# A nanobody against a CGCGG family rSAM-modified RiPP protein

Target sequence: MSDTDTHDQTAEPITDEIHDNSWSANLEKPQYADDAELAVRDALVAIDHTTAGNHVNLVTHGDLGHPEEFLYDAIEREYGLDPEYVEQCGCGGHVTRVQVA

Starting nanobody: QVQLQESGGGLVQPGGSLRLSCAASGSTSSISTMGWYRQVPGKERELVATILSAGYTSFADSARGRFTISRGNAKNTVYLQMNNLKPEDTAVYYCWSRLRFHPEVHTWGQGTQVTVSS

Computed backbone of the complex, before any changes:
Amino acid sequence: MSDTDTHDQTAEPITDEIHDNSWSANLEKPQYADDAELAVRDALVAIDHTTAGNHVNLVTHGDLGHPEEFLYDAIEREYGLDPEYVEQCGCGGHVTRVQVA
Amino acid sequence: QVQLQESGGGLVQPGGSLRLSCAASGSTSSISTMGWYRQVPGKERELVATILSAGYTSFADSARGRFTISRGNAKNTVYLQMNNLKPEDTAVYYCWSRLRFHPEVHTWGQGTQVTVSS
């Protein structure tokens, strides 16, 4: 294999259900606190399972820092979508809204 | 208008290895996720492994540690490397894909038989 973009991730994905509605994805669970790569994987999975016309709020763990630093480029590159920073919640997590097409 | 063609199935002894390939054609730029399911007759299809276009992977518990999934350079081909095969891995293996922004739209391949028997 000569593909250098493969990211081996063994953890269960954040969702295996199609979301035909707007929803929030909880990326604040302990497994994300020191694993930005897993947070990116599951953010992309959340977007991938959201039908056009809906949005997903990606709530990332505060310990990862501001999501623009590790997440937004991946979303723009893979989907051509423009993530919108919403707020930092009282729990310390950062909320990003992604409007899916 | 995505079409999937599997190959690489066959008969193998326990402990052996097989590499399955899935070639996608048609509107392949619209694919967000590809992967493999398997089905034993009389049972529902079960997930084996997935890979997103960005290269992130996920595995079912039954495959973890023994199987790997990868995508070719053109990203139109997905491989499932199966090592240390056991009789319970005997099944028809299906490639599948999901569309970007329309995850309700799935495409399935025709299936390839994997038989693990001495």

The site centred on a target helix bearing E37, V40, R41, L44, V45, D48 and H49. Around it lay the target's N-terminal stretch, a loop at T50 to A52, a patch from E78 to L81, and the C-terminal V100 and A101. Both chains are numbered sequentially, without an antibody numbering scheme.

All structures and effects described here were computed, not measured. Each variant was compared with the parent sequence, meaning the best design up to that point, and every swap was in the binder.

## The CDR2 and CDR3 loops

The first variant combined S to Q at position 58, R to K at 98 and P to T at 103. S58 had grazed target Q9, P13 and R41. R98 had formed a salt bridge with target D48 and a hydrogen bond with H49, while P103 rested against target I18 and H49 to T51. Following these swaps, predicted binding was greatly reduced. No reliable pose emerged, and no single swap could be blamed.

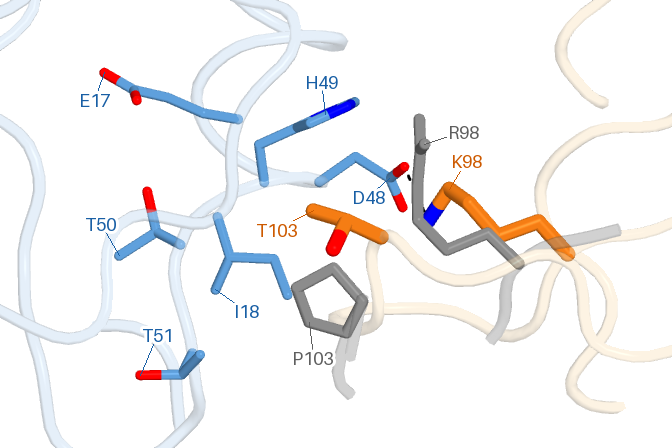
P to T at 103 and R to K at 98 near target I18 and D48 to T51, with old side chains gray, new ones orange and target residues blue. In every panel, a dashed line is a polar contact in that particular model; the description keeps to bonds found in a majority of the models.

Next came Y to Q at position 56, F to L at 59 and F to Y at 101. Y56 had lain across target H7, Q9, E37, V40, R41 and L44, and F59 had brushed Q9. F101 had nestled among target Y79, L81, V100 and A101, its backbone bonded to that of A52. The swaps left the modelled hold far looser, with no dependable placement. Removing one ring and adding a hydroxyl to another in greasy surroundings could both have been costly.

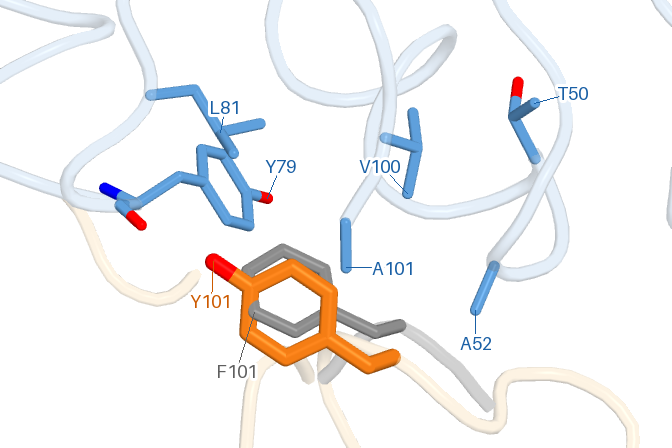
F to Y at 101, laid onto the earlier pose, near target A52, Y79, L81 and V100.

Another variant carried T to N at position 57, S to G at 58 and R to Q at 100. T57 had hydrogen-bonded to the backbone of target H7 and Q9, S58 had made glancing contacts, and R100 had leaned on target Y79. The result was predicted to be a much looser binder. Its position on the target was uncertain, leaving the cause unresolved.

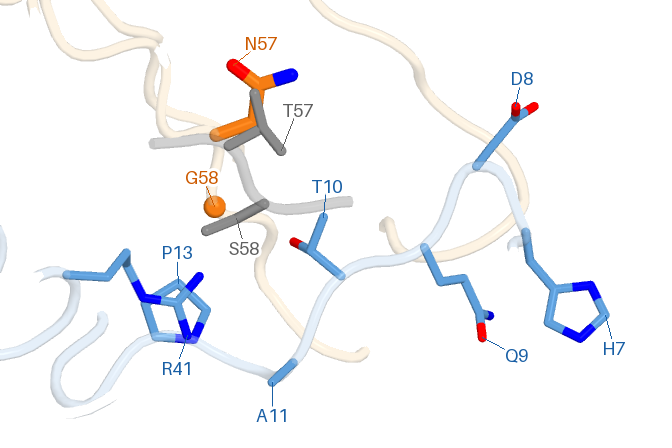
T to N at 57 and S to G at 58 beside target H7 to A11, P13 and R41.

R to K at position 100 then changed only the residue leaning on target Y79. With this swap, the predicted hold was essentially unchanged. Lysine kept that contact and hydrogen-bonded to the backbone of target E78, suggesting that either long, positive side chain could serve. The parent sequence kept its arginine.

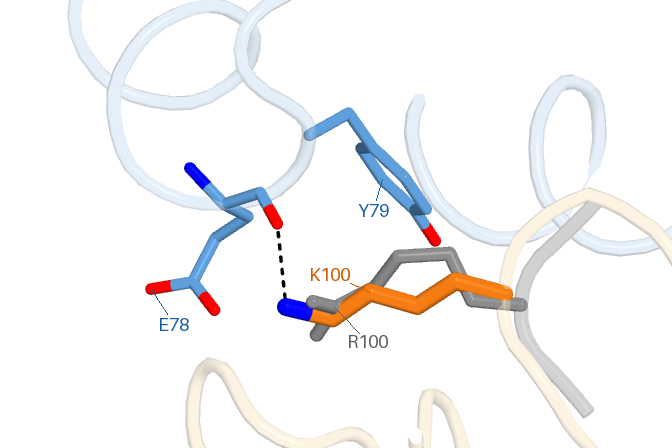
R to K at 100 beside target E78 and Y79.

Three swaps followed in CDR3: F to Y at position 101, P to Y at 103 and E to Y at 104. F101 had sat by target Y79 and L81, P103 against I18 and H49 to T51, and E104 at the fringe of I18 and T51. Against the parent sequence, this was predicted to be a far poorer binder. No convincing complex formed, perhaps because the tyrosines crowded a closely fitted loop.

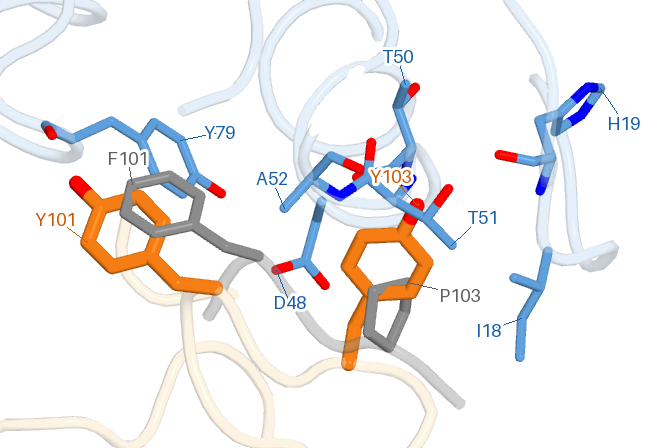
P to Y at 103 and F to Y at 101, laid onto the earlier pose, near target I18, D48, A52 and Y79.

The next variant joined G to Y at position 55, S to E at 58 and E to G at 104. G55 had shared a backbone hydrogen bond with target H7, while the other two had only skimmed the target. Following these swaps, computed binding fell sharply and the pose was undetermined. Glycine permits backbone angles that tyrosine resists, which may have contributed.

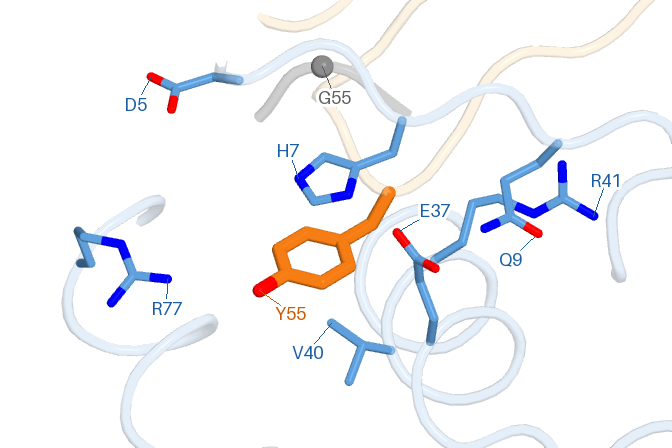
G to Y at 55, laid onto the earlier pose, near target H7, Q9, E37 and R41.

## The helical face and target E78

T to R at position 33 came with L to F at 52 and S to V at 58. T33 had hydrogen-bonded to target D48, L52 had just reached R41, L44 and V45, and S58 had grazed Q9, P13 and R41. These swaps left the predicted hold much tighter, and the variant became the parent sequence.

R33 formed a salt bridge with target D48 and a hydrogen bond with H49. F52 covered target L44, V45, D48 and E78, and V58 settled against P13 and R41. Binder Y56 also gained a hydrogen bond to target E37. Charge pairing and fuller nonpolar burial plausibly both helped, though their shares could not be separated.

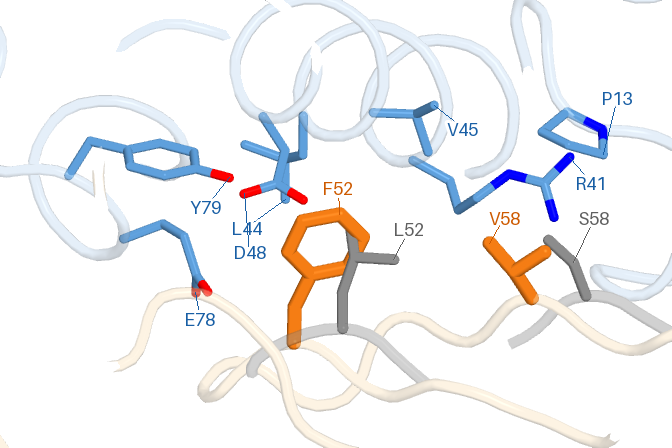
L to F at 52 and S to V at 58 against target P13, R41, L44, V45, D48 and E78.

The following variant had S to D at position 53, Y to D at 56 and R to N at 100. S53 had hydrogen-bonded to target E78, Y56 had spanned E37, V40, R41 and L44, and R100 had bonded to the E78 backbone. This was modelled as a far looser binder, without a trustworthy pose. Placing aspartates near target E37 and E78 may have caused repulsion, besides removing the tyrosine ring.

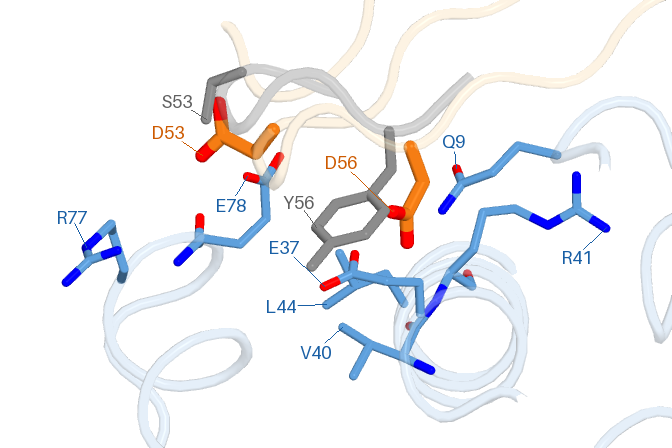
Y to D at 56 and S to D at 53, laid onto the earlier pose, near target E37, R41, L44 and E78.

## From the target's C terminus to D48

F to V at position 101 altered only the residue lodged among target Y79, L81, V100 and A101. With this swap, the predicted hold loosened greatly, and no credible pose remained. Valine is also hydrophobic, so the site probably needed the reach and shape of the phenyl ring.

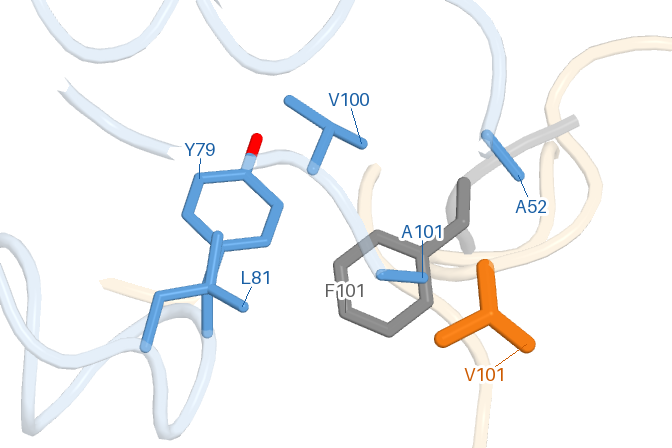
F to V at 101, laid onto the earlier pose, among target A52, Y79, L81, V100 and A101.

Then came Y to M at position 56, R to N at 100 and F to G at 101. The old residues had engaged the target's helical face, E78 backbone and C-terminal cluster, respectively. Against the parent sequence, the variant was predicted to be a much poorer binder. It could not be placed reliably. Given the valine result, losing F101 might alone have sufficed.

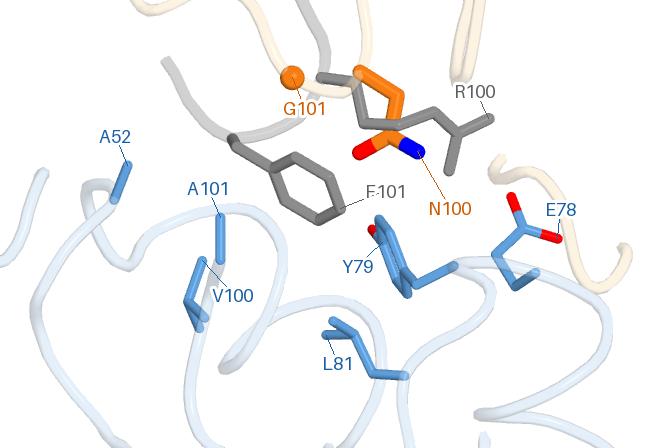
F to G at 101 and R to N at 100, laid onto the earlier pose, near target E78, Y79, L81 and V100.

R to N at position 98 replaced a salt bridge to target D48 and a hydrogen bond to H49. Following this swap, predicted binding was enhanced, and the variant became the parent sequence. N98 hydrogen-bonded to target D48, binder P103 gained contact with D48, and binder S32 bonded to target Y79, although R33 lost its bond to H49. With R33 already pairing with D48, a small neutral partner may have fitted better than a second bulky cation.

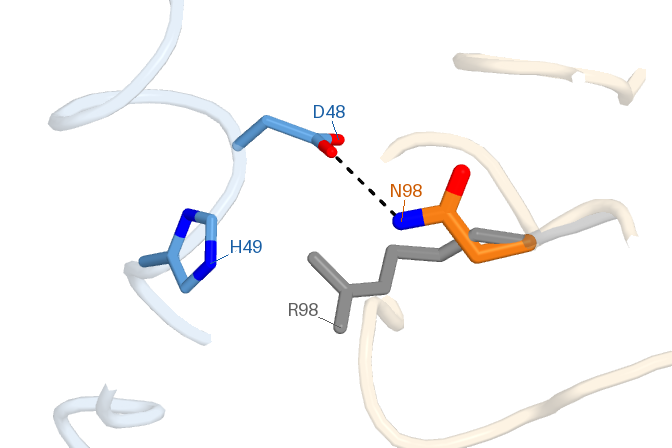
R to N at 98 beside target D48 and H49.

## Around target H49 and P13

One variant combined F to L at position 52, V to E at 58 and P to F at 103. F52 had covered target L44, V45, D48 and E78, V58 had met P13 and R41, and P103 had fitted against I18 and D48 to T51. The swaps left the computed hold far looser. L52 retained only target L44 and E78, E58 only P13, and F103 lay against D48 and Y79. The bond from N98 to target D48 also vanished, so the loss may have had several sources.

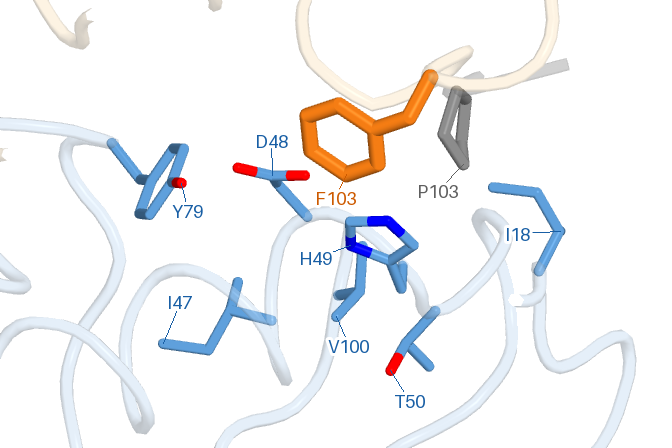
P to F at 103 near target I18, D48, H49 and Y79.

R to N at position 33 was tested with V to E at 58 and R to M at 100. R33 had paired with target D48, V58 had touched P13 and R41, and R100 had bonded to the backbone of E78 and Y79. The prediction was a much looser binder with no settled pose. Removing two positive charges and adding a negative one probably suited this acidic target badly.

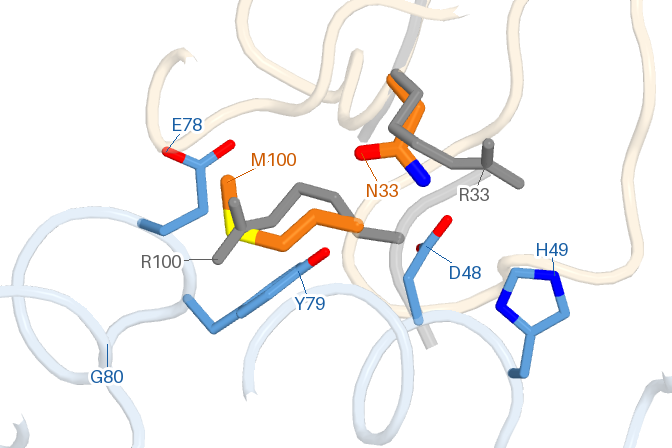
R to M at 100 and R to N at 33, laid onto the earlier pose, near target D48, E78 and Y79.

P to Y at position 103 changed just the residue fitted against target I18 and D48 to T51. With this swap, the modelled hold loosened greatly. Tyrosine reached target I18, D48 and H49 but not T50 or T51, and binder F101 lost its backbone bond to target A52. Compact, rigid proline probably kept the loop in a shape that also served its neighbours.

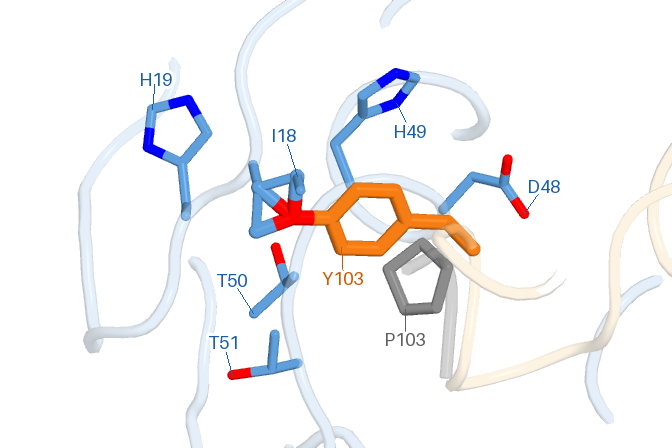
P to Y at 103 near target I18 and D48 to T51.

## Along CDR2

V to E at position 58 replaced the side chain resting on target P13 and R41. Against the parent sequence, this was predicted to be a poorer binder. Glutamate only brushed those residues and formed no salt bridge with R41, while binder R64 lost contact with target T10. The spot seemed to reward nonpolar contact more than an opposite charge.

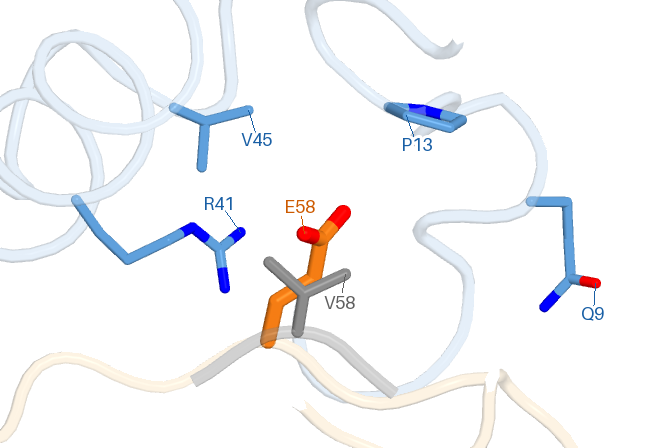
V to E at 58 near target Q9, P13, R41 and V45.

S to P at position 53 changed a residue whose backbone had hydrogen-bonded to target E78. Following this swap, predicted binding was greatly reduced. Proline touched E78 without that bond, and binder T57 and V58 lost their contacts with target R41. Proline has no backbone NH and restricts the chain, which may explain both effects.

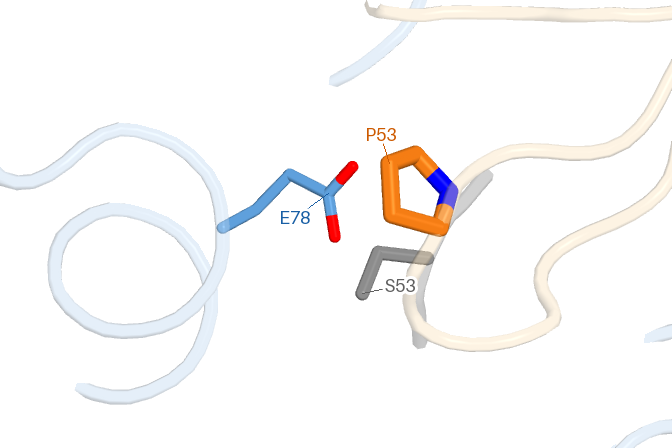
S to P at 53 beside target E78.

A to N at position 54 came with T to Y at 57 and H to F at 102. The backbones of A54 and T57 had bonded to target E78 and R41, respectively, and H102 had grazed A52. These swaps left the predicted hold far looser, and the binder shifted. N54 skimmed target I18, Y57 found no stable partner, and F102 met Q9 and R41. The larger side chains may not have fitted the earlier arrangement.

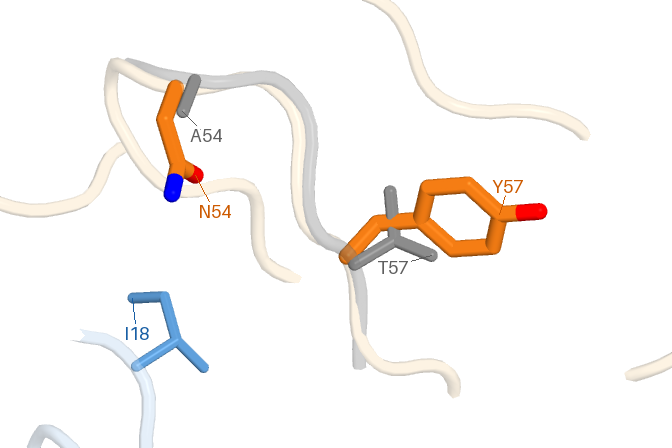
T to Y at 57 and A to N at 54 near target I18, with the old binder laid onto the new pose.

## The interface as a whole

The best design carried T to R at position 33, L to F at 52, S to V at 58 and R to N at 98. Its interface was confidently modelled, and it was predicted to bind far better than the starting nanobody.

Final sequence: QVQLQESGGGLVQPGGSLRLSCAASGSTSSISRMGWYRQVPGKERELVATIFSAGYTVFADSARGRFTISRGNAKNTVYLQMNNLKPEDTAVYYCWSNLRFHPEVHTWGQGTQVTVSS

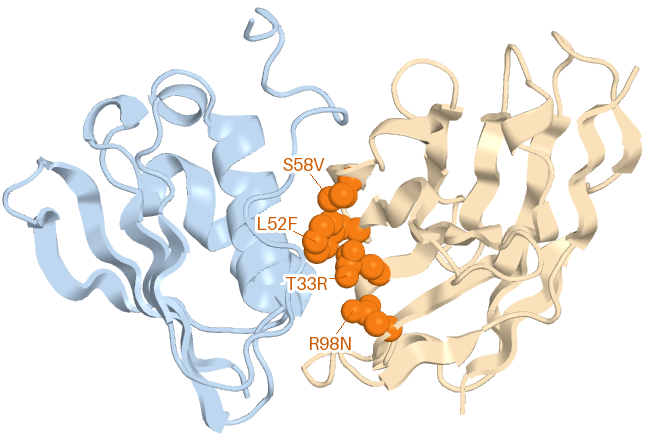
The final complex, with the target pale blue, the binder pale orange and side chains that differ from the start as orange spheres.

The predictions favored nonpolar cover for the target's helical face, supplied by binder F52, Y56 and V58, though F52 and Y56 were never changed alone. At target D48 they favored one positive partner, R33, supported by neutral hydrogen bonds from S32 and N98. In CDR3 they favored phenylalanine at 101 for the cluster around target Y79 and L81, and proline at 103 against I18 and D48 to T51. Arginine or lysine served at 100, at least in the starting design.

The predictions argued against shrinking F101, putting a bulky ring at 103, placing glutamate at 58, or introducing proline at 53, where the binder's backbone bonded to target E78.